The target is a thioesterase domain-containing protein from Chromobacterium.

Target sequence: MTETESALQLAEHSALAMLSQDRASASLGMELLEVAPGRARLRMRVRDDMLNGFQLCHGGLLCALADTAFAVACNSWGPRALGAAISMEYLLPARSGDCLLAEAECLHQGGQQGLYDVRVSNQRGEVLALLRGRSHRPAS

Starting binder sequence: MSRFERELEEFLARVEEVRGPAAAERYRRYFAEPRRYQSEEQLIEGVRQMRAILEVLLEAAAR

The predicted pose of the binder on its target:
Amino acid sequence: MTETESALQLAEHSALAMLSQDRASASLGMELLEVAPGRARLRMRVRDDMLNGFQLCHGGLLCALADTAFAVACNSWGPRALGAAISMEYLLPARSGDCLLAEAECLHQGGQQGLYDVRVSNQRGEVLALLRGRSHRPAS
Amino acid sequence: MSRFERELEEFLARVEEVRGPAAAERYRRYFAEPRRYQSEEQLIEGVRQMRAILEVLLEAAAR
């Protein structure tokens, strides 16, 4: 088994371990489509019970999807990592029935802190939101 | 063999089939760690959720 295959298997194991205990992501129907060192792709369908008072997907739930993708990506290296800060920009609304794709990518991973971008898009390829997250690896 | 052990061995067999023995061993060690789950039902649910996530991941990769 090559070093690349070992790193991919570690990333996958870490994601499965995390998501199998994540009741929030499961209840929201989030699905892991891809994971690799520093990278994750998740999807979530917008249900009617996710809508805000304007009949648009609640911004907090878009953030939950993006944050989950960020969490998977930053934990994909082996060491446990926590979200230290996030900022989110909402660009276009998500609507009932939309199939959302969150794509997390590592911009930089140091020994203790990492920086990640997450793009949330719909089934038409429109970018709906962008998240930047800073991760922190606590001392063991 | 307990219900959990049967569920775990079925999951590990699937992991070995699609990822190989080293991956299966990593999951076996994960479920052997104390205090990860508190009851047999939680252990079974954890294994089932891991299997479900893996199958979605495999399906997505096949497209």

Every structure and every gain or loss in binding described here is computed rather than measured.

What happens when the binder has leucine in place of Arg19, methionine in place of Ala22 and Leu54, and leucine in place of Ile53? Predicted affinity falls sharply. The binder docks differently, giving up Arg19's salt bridge to target Glu12. Position 53 leaves target Leu16, Leu19, Ser20 and Leu32 for Leu10, His13 and Pro79. The starting design remains the running best.

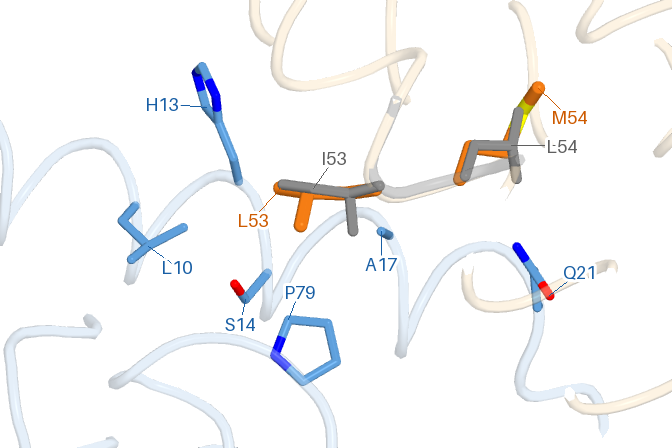
Leu53 and Met54 near target Leu10, His13 and Ala17, with the old binder overlaid on the new pose, old side chains gray, new ones orange and target residues blue. Here and below, any dashes link polar atoms that lie close in one sampled model; the text goes by what most predictions agree on, which may be fewer bonds.

How does the binder fare with glutamate in place of Arg26, aspartate in place of Tyr27, histidine in place of Tyr37 and glutamine in place of Leu57? Computed binding drops steeply, and no reliable pose emerges. Tyr27 covers target His13 and Leu16, and Leu57 lies against target Leu32 and Leu33, so polar replacements probably sacrifice hydrophobic packing.

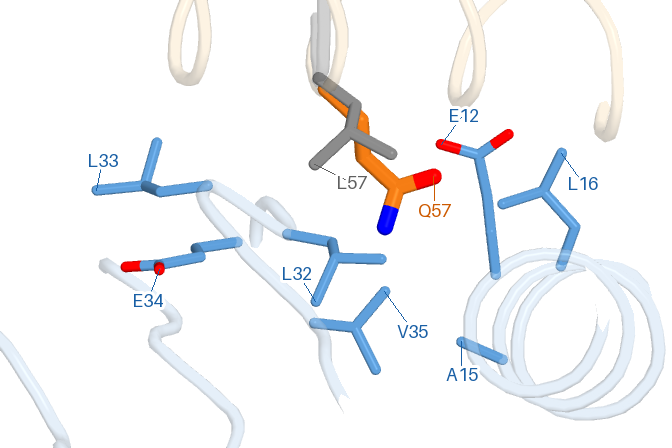
Gln57 overlaid near target Glu12, Leu32 and Leu33.

What about arginine in place of Ala23, asparagine in place of Tyr27, valine in place of Leu57 and lysine in place of Arg63? The calculation strongly disfavors this variant and cannot place it with confidence. Valine is hydrophobic but may be too short to reach from target Glu12 to Glu34 as Leu57 does, while asparagine offers target Leu16 little nonpolar surface.

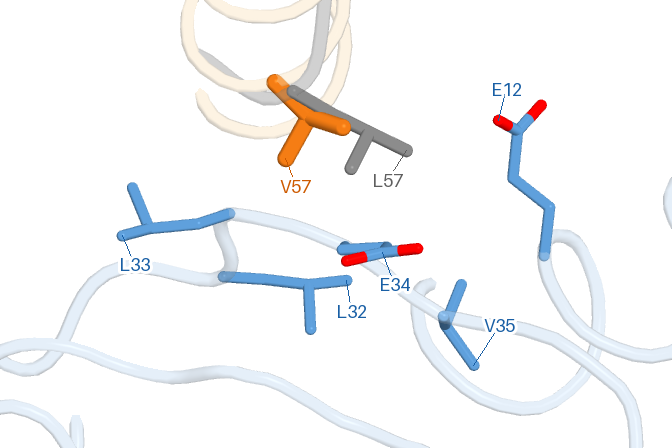
Val57 overlaid near target Leu32, Leu33 and Glu34.

What comes of histidine in place of Arg26, tyrosine in place of Arg36, methionine in place of Ile53 and arginine in place of Leu54? They are expected to hurt badly, leaving the docking uncertain. Arg26's packing against target Leu10 and His13 is at stake, and Arg54 could bring a charge near target Leu16.

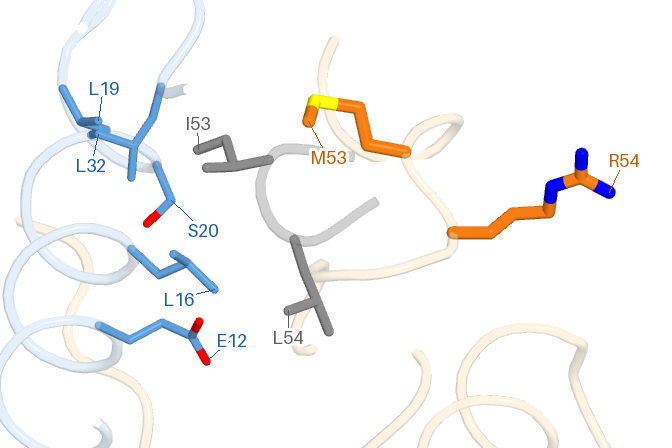
Met53 and Arg54 overlaid near target Leu16, Leu19 and Leu32.

Suppose the binder takes tyrosine in place of Arg26, lysine in place of Gln49, isoleucine in place of Leu54 and aspartate in place of Leu57: what follows? Predicted affinity plunges, with no dependable pose. Aspartate is one suspect, since it puts a negative charge where Leu57 nestles between target Glu12 and Glu34.

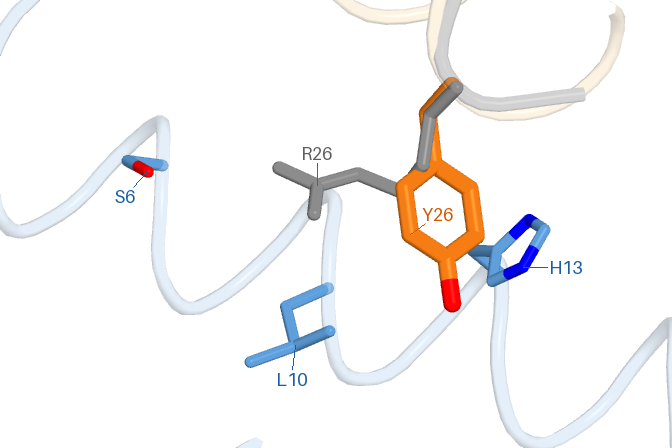
Tyr26 overlaid near target Ser6, Leu10 and His13.

What is the effect of phenylalanine in place of Tyr30, glutamine in place of Pro34, alanine in place of Met50 and glutamine in place of Ile53? Computed binding goes up, and all four mutations pass into a new running best. Gln53 still packs against target Leu16 and Leu19, but its amide adds hydrogen bonds to the backbone of target Met30 and Leu32, which isoleucine's side chain cannot make.

Phe30 trades target His13 for Gln21 while keeping Ala17, and Gln34 grazes target Gln21. Ala50 gives up most of methionine's packing, perhaps making room for binder Leu54, which now rests on target Leu16. Binder Gln38 also gains a hydrogen bond to target Gln21. No single mutation can be credited.

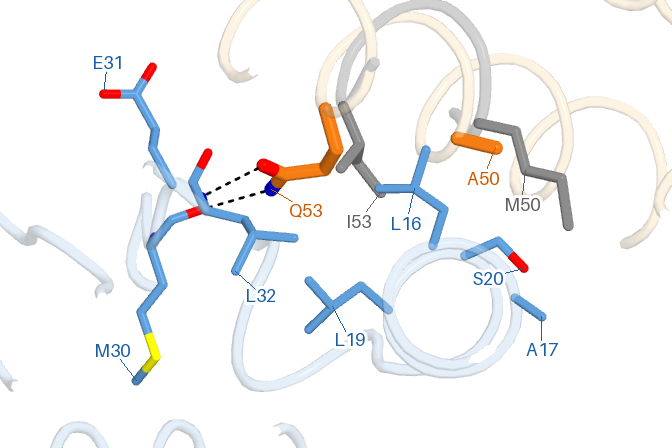
Gln53 and Ala50 beside target Leu16, Leu19, Met30 and Leu32.

Where do tryptophan in place of Tyr27, alanine in place of Gln42, and isoleucine in place of both Leu54 and Leu57 lead? Predicted affinity falls. The larger Trp27 adds contact with target Ala17, but Ile57 loses target Leu33 and Glu34, and binder Gln53 lets go of target Leu19. Isoleucine branches closer to the backbone than leucine, which may spoil the fit at 57.

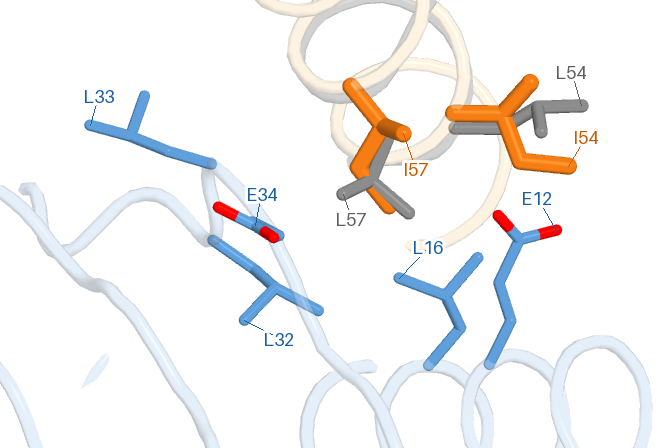
Ile57 and Ile54 beside target Leu16, Leu32 and Leu33.

How about tryptophan in place of Arg19, serine in place of Ala23, histidine in place of Phe30 and arginine in place of Leu57? The variant is heavily disfavored by the calculation, and its position is unresolved. Tryptophan cannot form Arg19's salt bridge to target Glu12. Arg57 might pair with nearby glutamates, but probably suits target Leu16, Leu32 and Leu33 poorly.

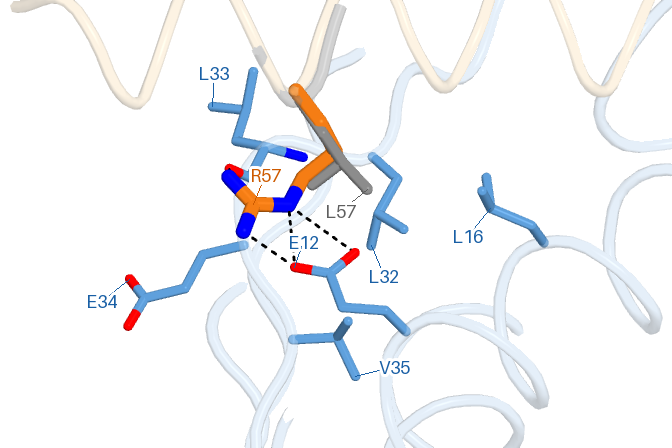
Arg57 among target Glu12, Leu16, Leu32 and Glu34.

What if there is valine in place of Arg26, threonine in place of Tyr27, asparagine in place of Phe31 and leucine in place of Gln49? Computed binding goes far down, without a trustworthy pose. Short, branched residues at 26 and 27 may fail to cover target His13, and they tend to destabilize helices.

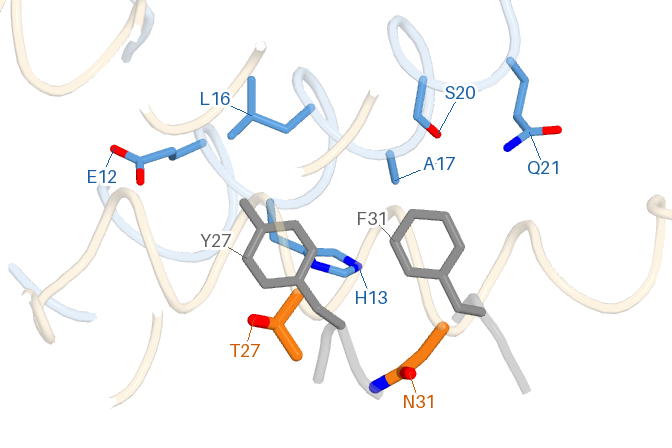
Asn31 and Thr27 overlaid near target His13, Leu16 and Ser20.

What results from arginine in place of Tyr27, leucine in place of Phe31, histidine in place of Gly46 and leucine in place of Ala60? A large loss of affinity is predicted, and no convincing complex forms. Gly46 lies near target Ser20 and Gln21, and Ala60 against target Leu33, so bigger side chains may crowd both spots.

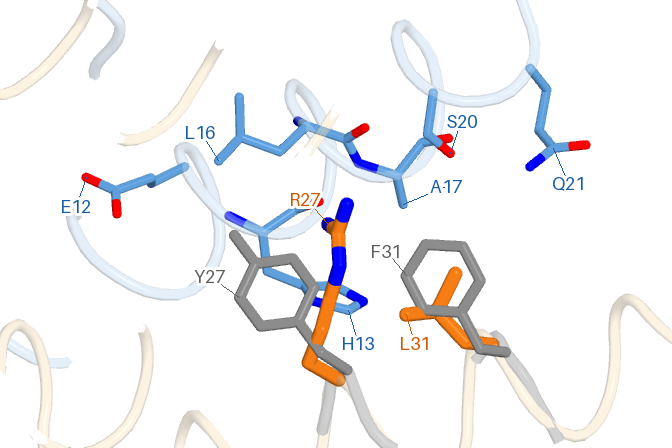
Arg27 and Leu31 overlaid near target His13, Leu16 and Ser20.

How does the model judge tyrosine in place of Arg19 and Arg63, tryptophan in place of Tyr27 and isoleucine in place of Leu54? It expects them to hurt greatly. Tyr19 replaces the salt bridge to target Glu12 with a hydrogen bond. Trp27 again reaches target Ala17, but binder Gln53 and Leu57 both lose target Leu16, so the ring may gain contact at its neighbors' expense.

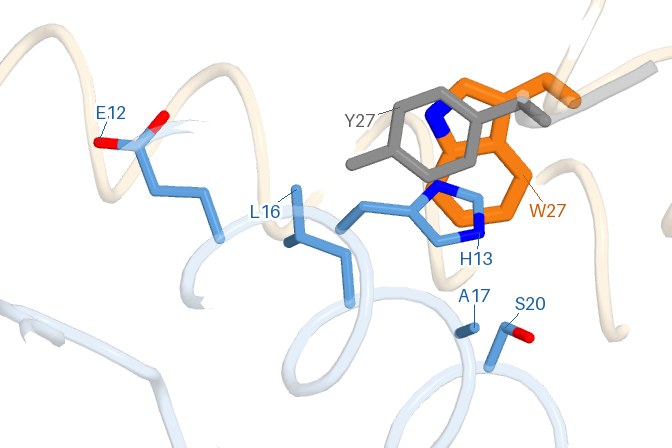
Trp27 beside target His13, Leu16 and Ala17.

What changes with threonine in place of Tyr27, phenylalanine in place of Gln49 and Gln53, and leucine in place of Ala60? Predicted affinity falls a long way, and the binding mode is uncertain. Phenylalanine's ring cannot reproduce Gln53's hydrogen bonds to the backbone of target Met30 and Leu32, a plausible part of the loss.

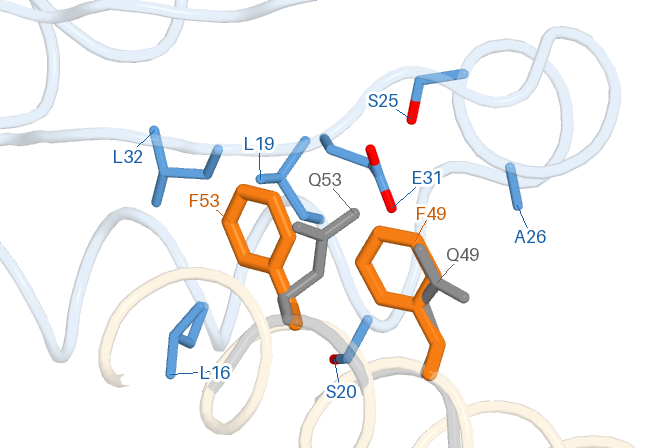
Phe53 and Phe49 overlaid near target Leu19, Ser20 and Leu32.

What do serine in place of Arg26, isoleucine in place of Phe30, asparagine in place of Gly46 and tyrosine in place of Gln49 do? Computed binding goes down markedly. Yet Asn46 gains a hydrogen bond to target Arg23, and Tyr49 gains one to the backbone of target Met30. Packing is lost on target Gln9 from binder Arg19 and on target Leu19 from binder Gln53, but the contacts do not explain so large a drop.

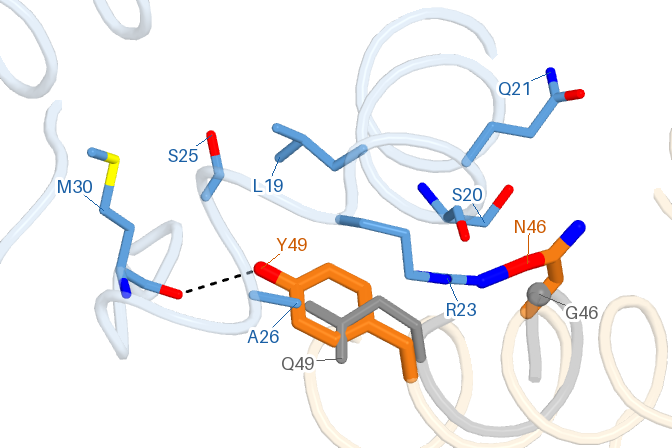
Tyr49 and Asn46 beside target Ser20, Arg23 and Met30.

What follows from arginine in place of Gln42 and Leu54, leucine in place of Gln53 and histidine in place of Leu57? The calculation strongly disfavors them. The binder shifts, with Leu53 lacking glutamine's backbone hydrogen bonds and Arg54 losing target Leu16. His57 bonds to the backbone of target Met30 but abandons leucine's broad hold on target Leu32 through Glu34.

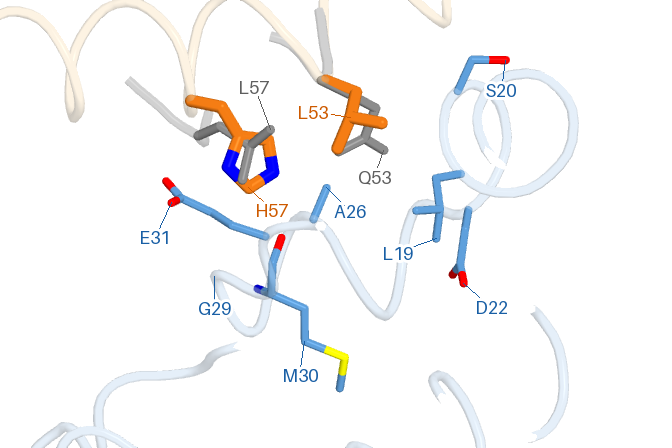
His57 and Leu53 near target Leu19, Met30 and Glu31, with the old binder overlaid on the new pose.

And valine in place of Arg26, phenylalanine in place of Tyr27, and glutamine in place of Phe30 and Leu54? These are expected to hurt severely, and no firm pose is found. Phe27 keeps an aromatic ring, but the glutamines put polar groups where nonpolar side chains cover target Ala17 and Leu16.

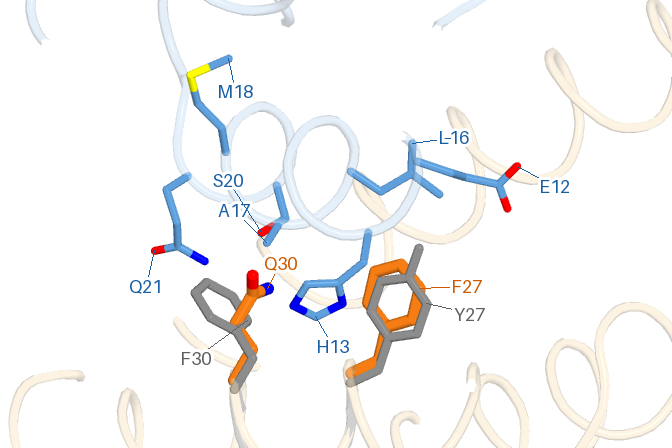
Gln30 and Phe27 overlaid near target His13, Leu16 and Ala17.

What happens with glycine in place of Ala22, methionine in place of Arg26, leucine in place of Tyr27 and serine in place of Gly46? Predicted affinity rises, and this variant becomes the running best. Met26 packs against target Gln9 as well as His13, while Gly22 only brushes target Gln9. Leu27 keeps tyrosine's contacts with target His13 and Leu16, so a ring appears unnecessary there.

Ser46 fits a small hydroxyl where glycine made little contact, hydrogen bonding to target Gln21, Arg23 and the backbone of Ser20. Nearby, binder Gln49 gains a bond to the backbone of target Leu19, though binder Arg19 loses target Gln9. The polar network plausibly contributes, but its effect is not isolated.

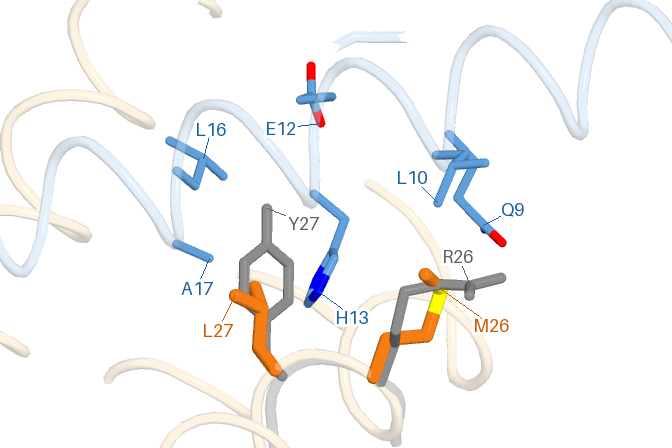
Leu27 and Met26 beside target Gln9, His13 and Leu16.

How do valine in place of Ala23, glutamine in place of Phe31, histidine in place of Gln49 and methionine in place of Leu57 fare? Computed binding sinks steeply, leaving no credible pose. Gln49 bonds to target Arg23 and the backbone of Leu19, Ser20 and Asp22, an arrangement a rigid histidine ring probably cannot copy.

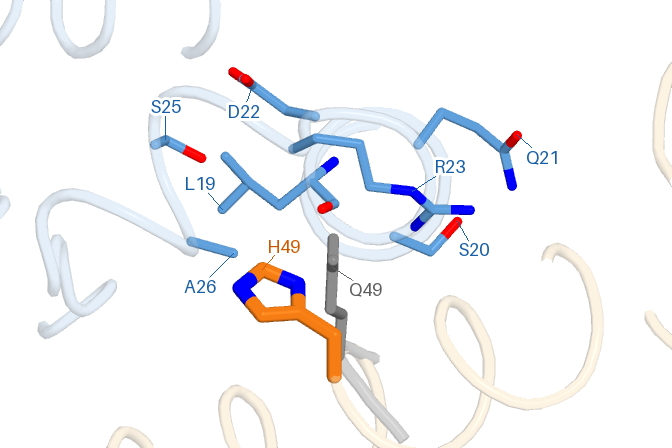
His49 overlaid near target Leu19, Ser20, Asp22 and Arg23.

What about leucine in place of Met26, methionine in place of Phe30, serine in place of Ala60 and lysine in place of Arg63? Predicted affinity falls sharply. Leu26 loses target Gln9, Met30 of the binder loses target Gln21, and binder Leu27 slips off target Leu16. Ser60 gains a bond to the backbone of target Leu33 and Lys63 avoids the like charge of target Arg43, apparently without making up for the thinner packing.

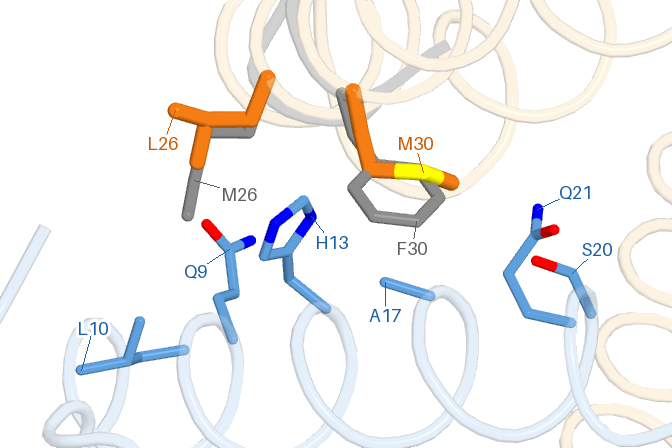
Binder Met30 and Leu26 beside target Gln9, His13 and Ala17.

What comes of alanine in place of Glu45, leucine in place of Gln49, glutamate in place of Leu54 and isoleucine in place of Leu57? The variant is strongly disfavored by the calculation and cannot be docked reliably. Leucine lacks Gln49's hydrogen-bonding amide, alanine likely loses Glu45's contact with target Arg23, and Glu54 brings a charge toward target Leu16.

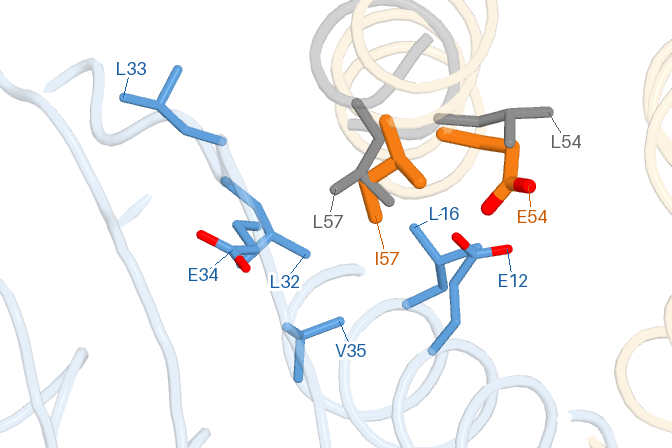
Ile57 and Glu54 overlaid near target Glu12, Leu16 and Leu32.

The best design overall is the variant that introduces Gly22, Met26, Leu27 and Ser46 while carrying forward Phe30, Gln34, Ala50 and Gln53. Its interface is modelled with confidence.

Final binder sequence: MSRFERELEEFLARVEEVRGPGAAEMLRRFFAEQRRYQSEEQLIESVRQARAQLEVLLEAAAR

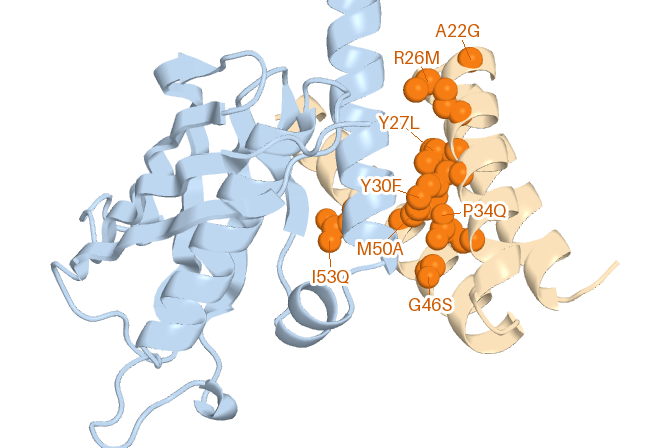
The final complex, with the target pale blue, the binder pale orange and side chains that differ from the start as orange spheres.

The predictions favor a binder that covers the target helix from Gln9 to Ala17 with nonpolar side chains: methionine at 26, leucine at 27 and 54, and phenylalanine at 30. Leucine at 57 and alanine at 60 extend that packing onto the target strand around Leu33. They also favor well-placed neutral polar groups, with serine at 46 and glutamine at 49 bonding to target residues Leu19 through Arg23, and glutamine at 53 bonding to the backbone of target Met30 and Leu32. At the edges, binder Arg19 pairs with target Glu12, and binder Glu59 with target Arg43.

The calculations argue against charged or short polar residues at 27, charges at 54, bulk at 46 or 60, and replacing Arg19, Gln49, Gln53 or Leu57. Because mutations always come in groups, these preferences are inferences about each position.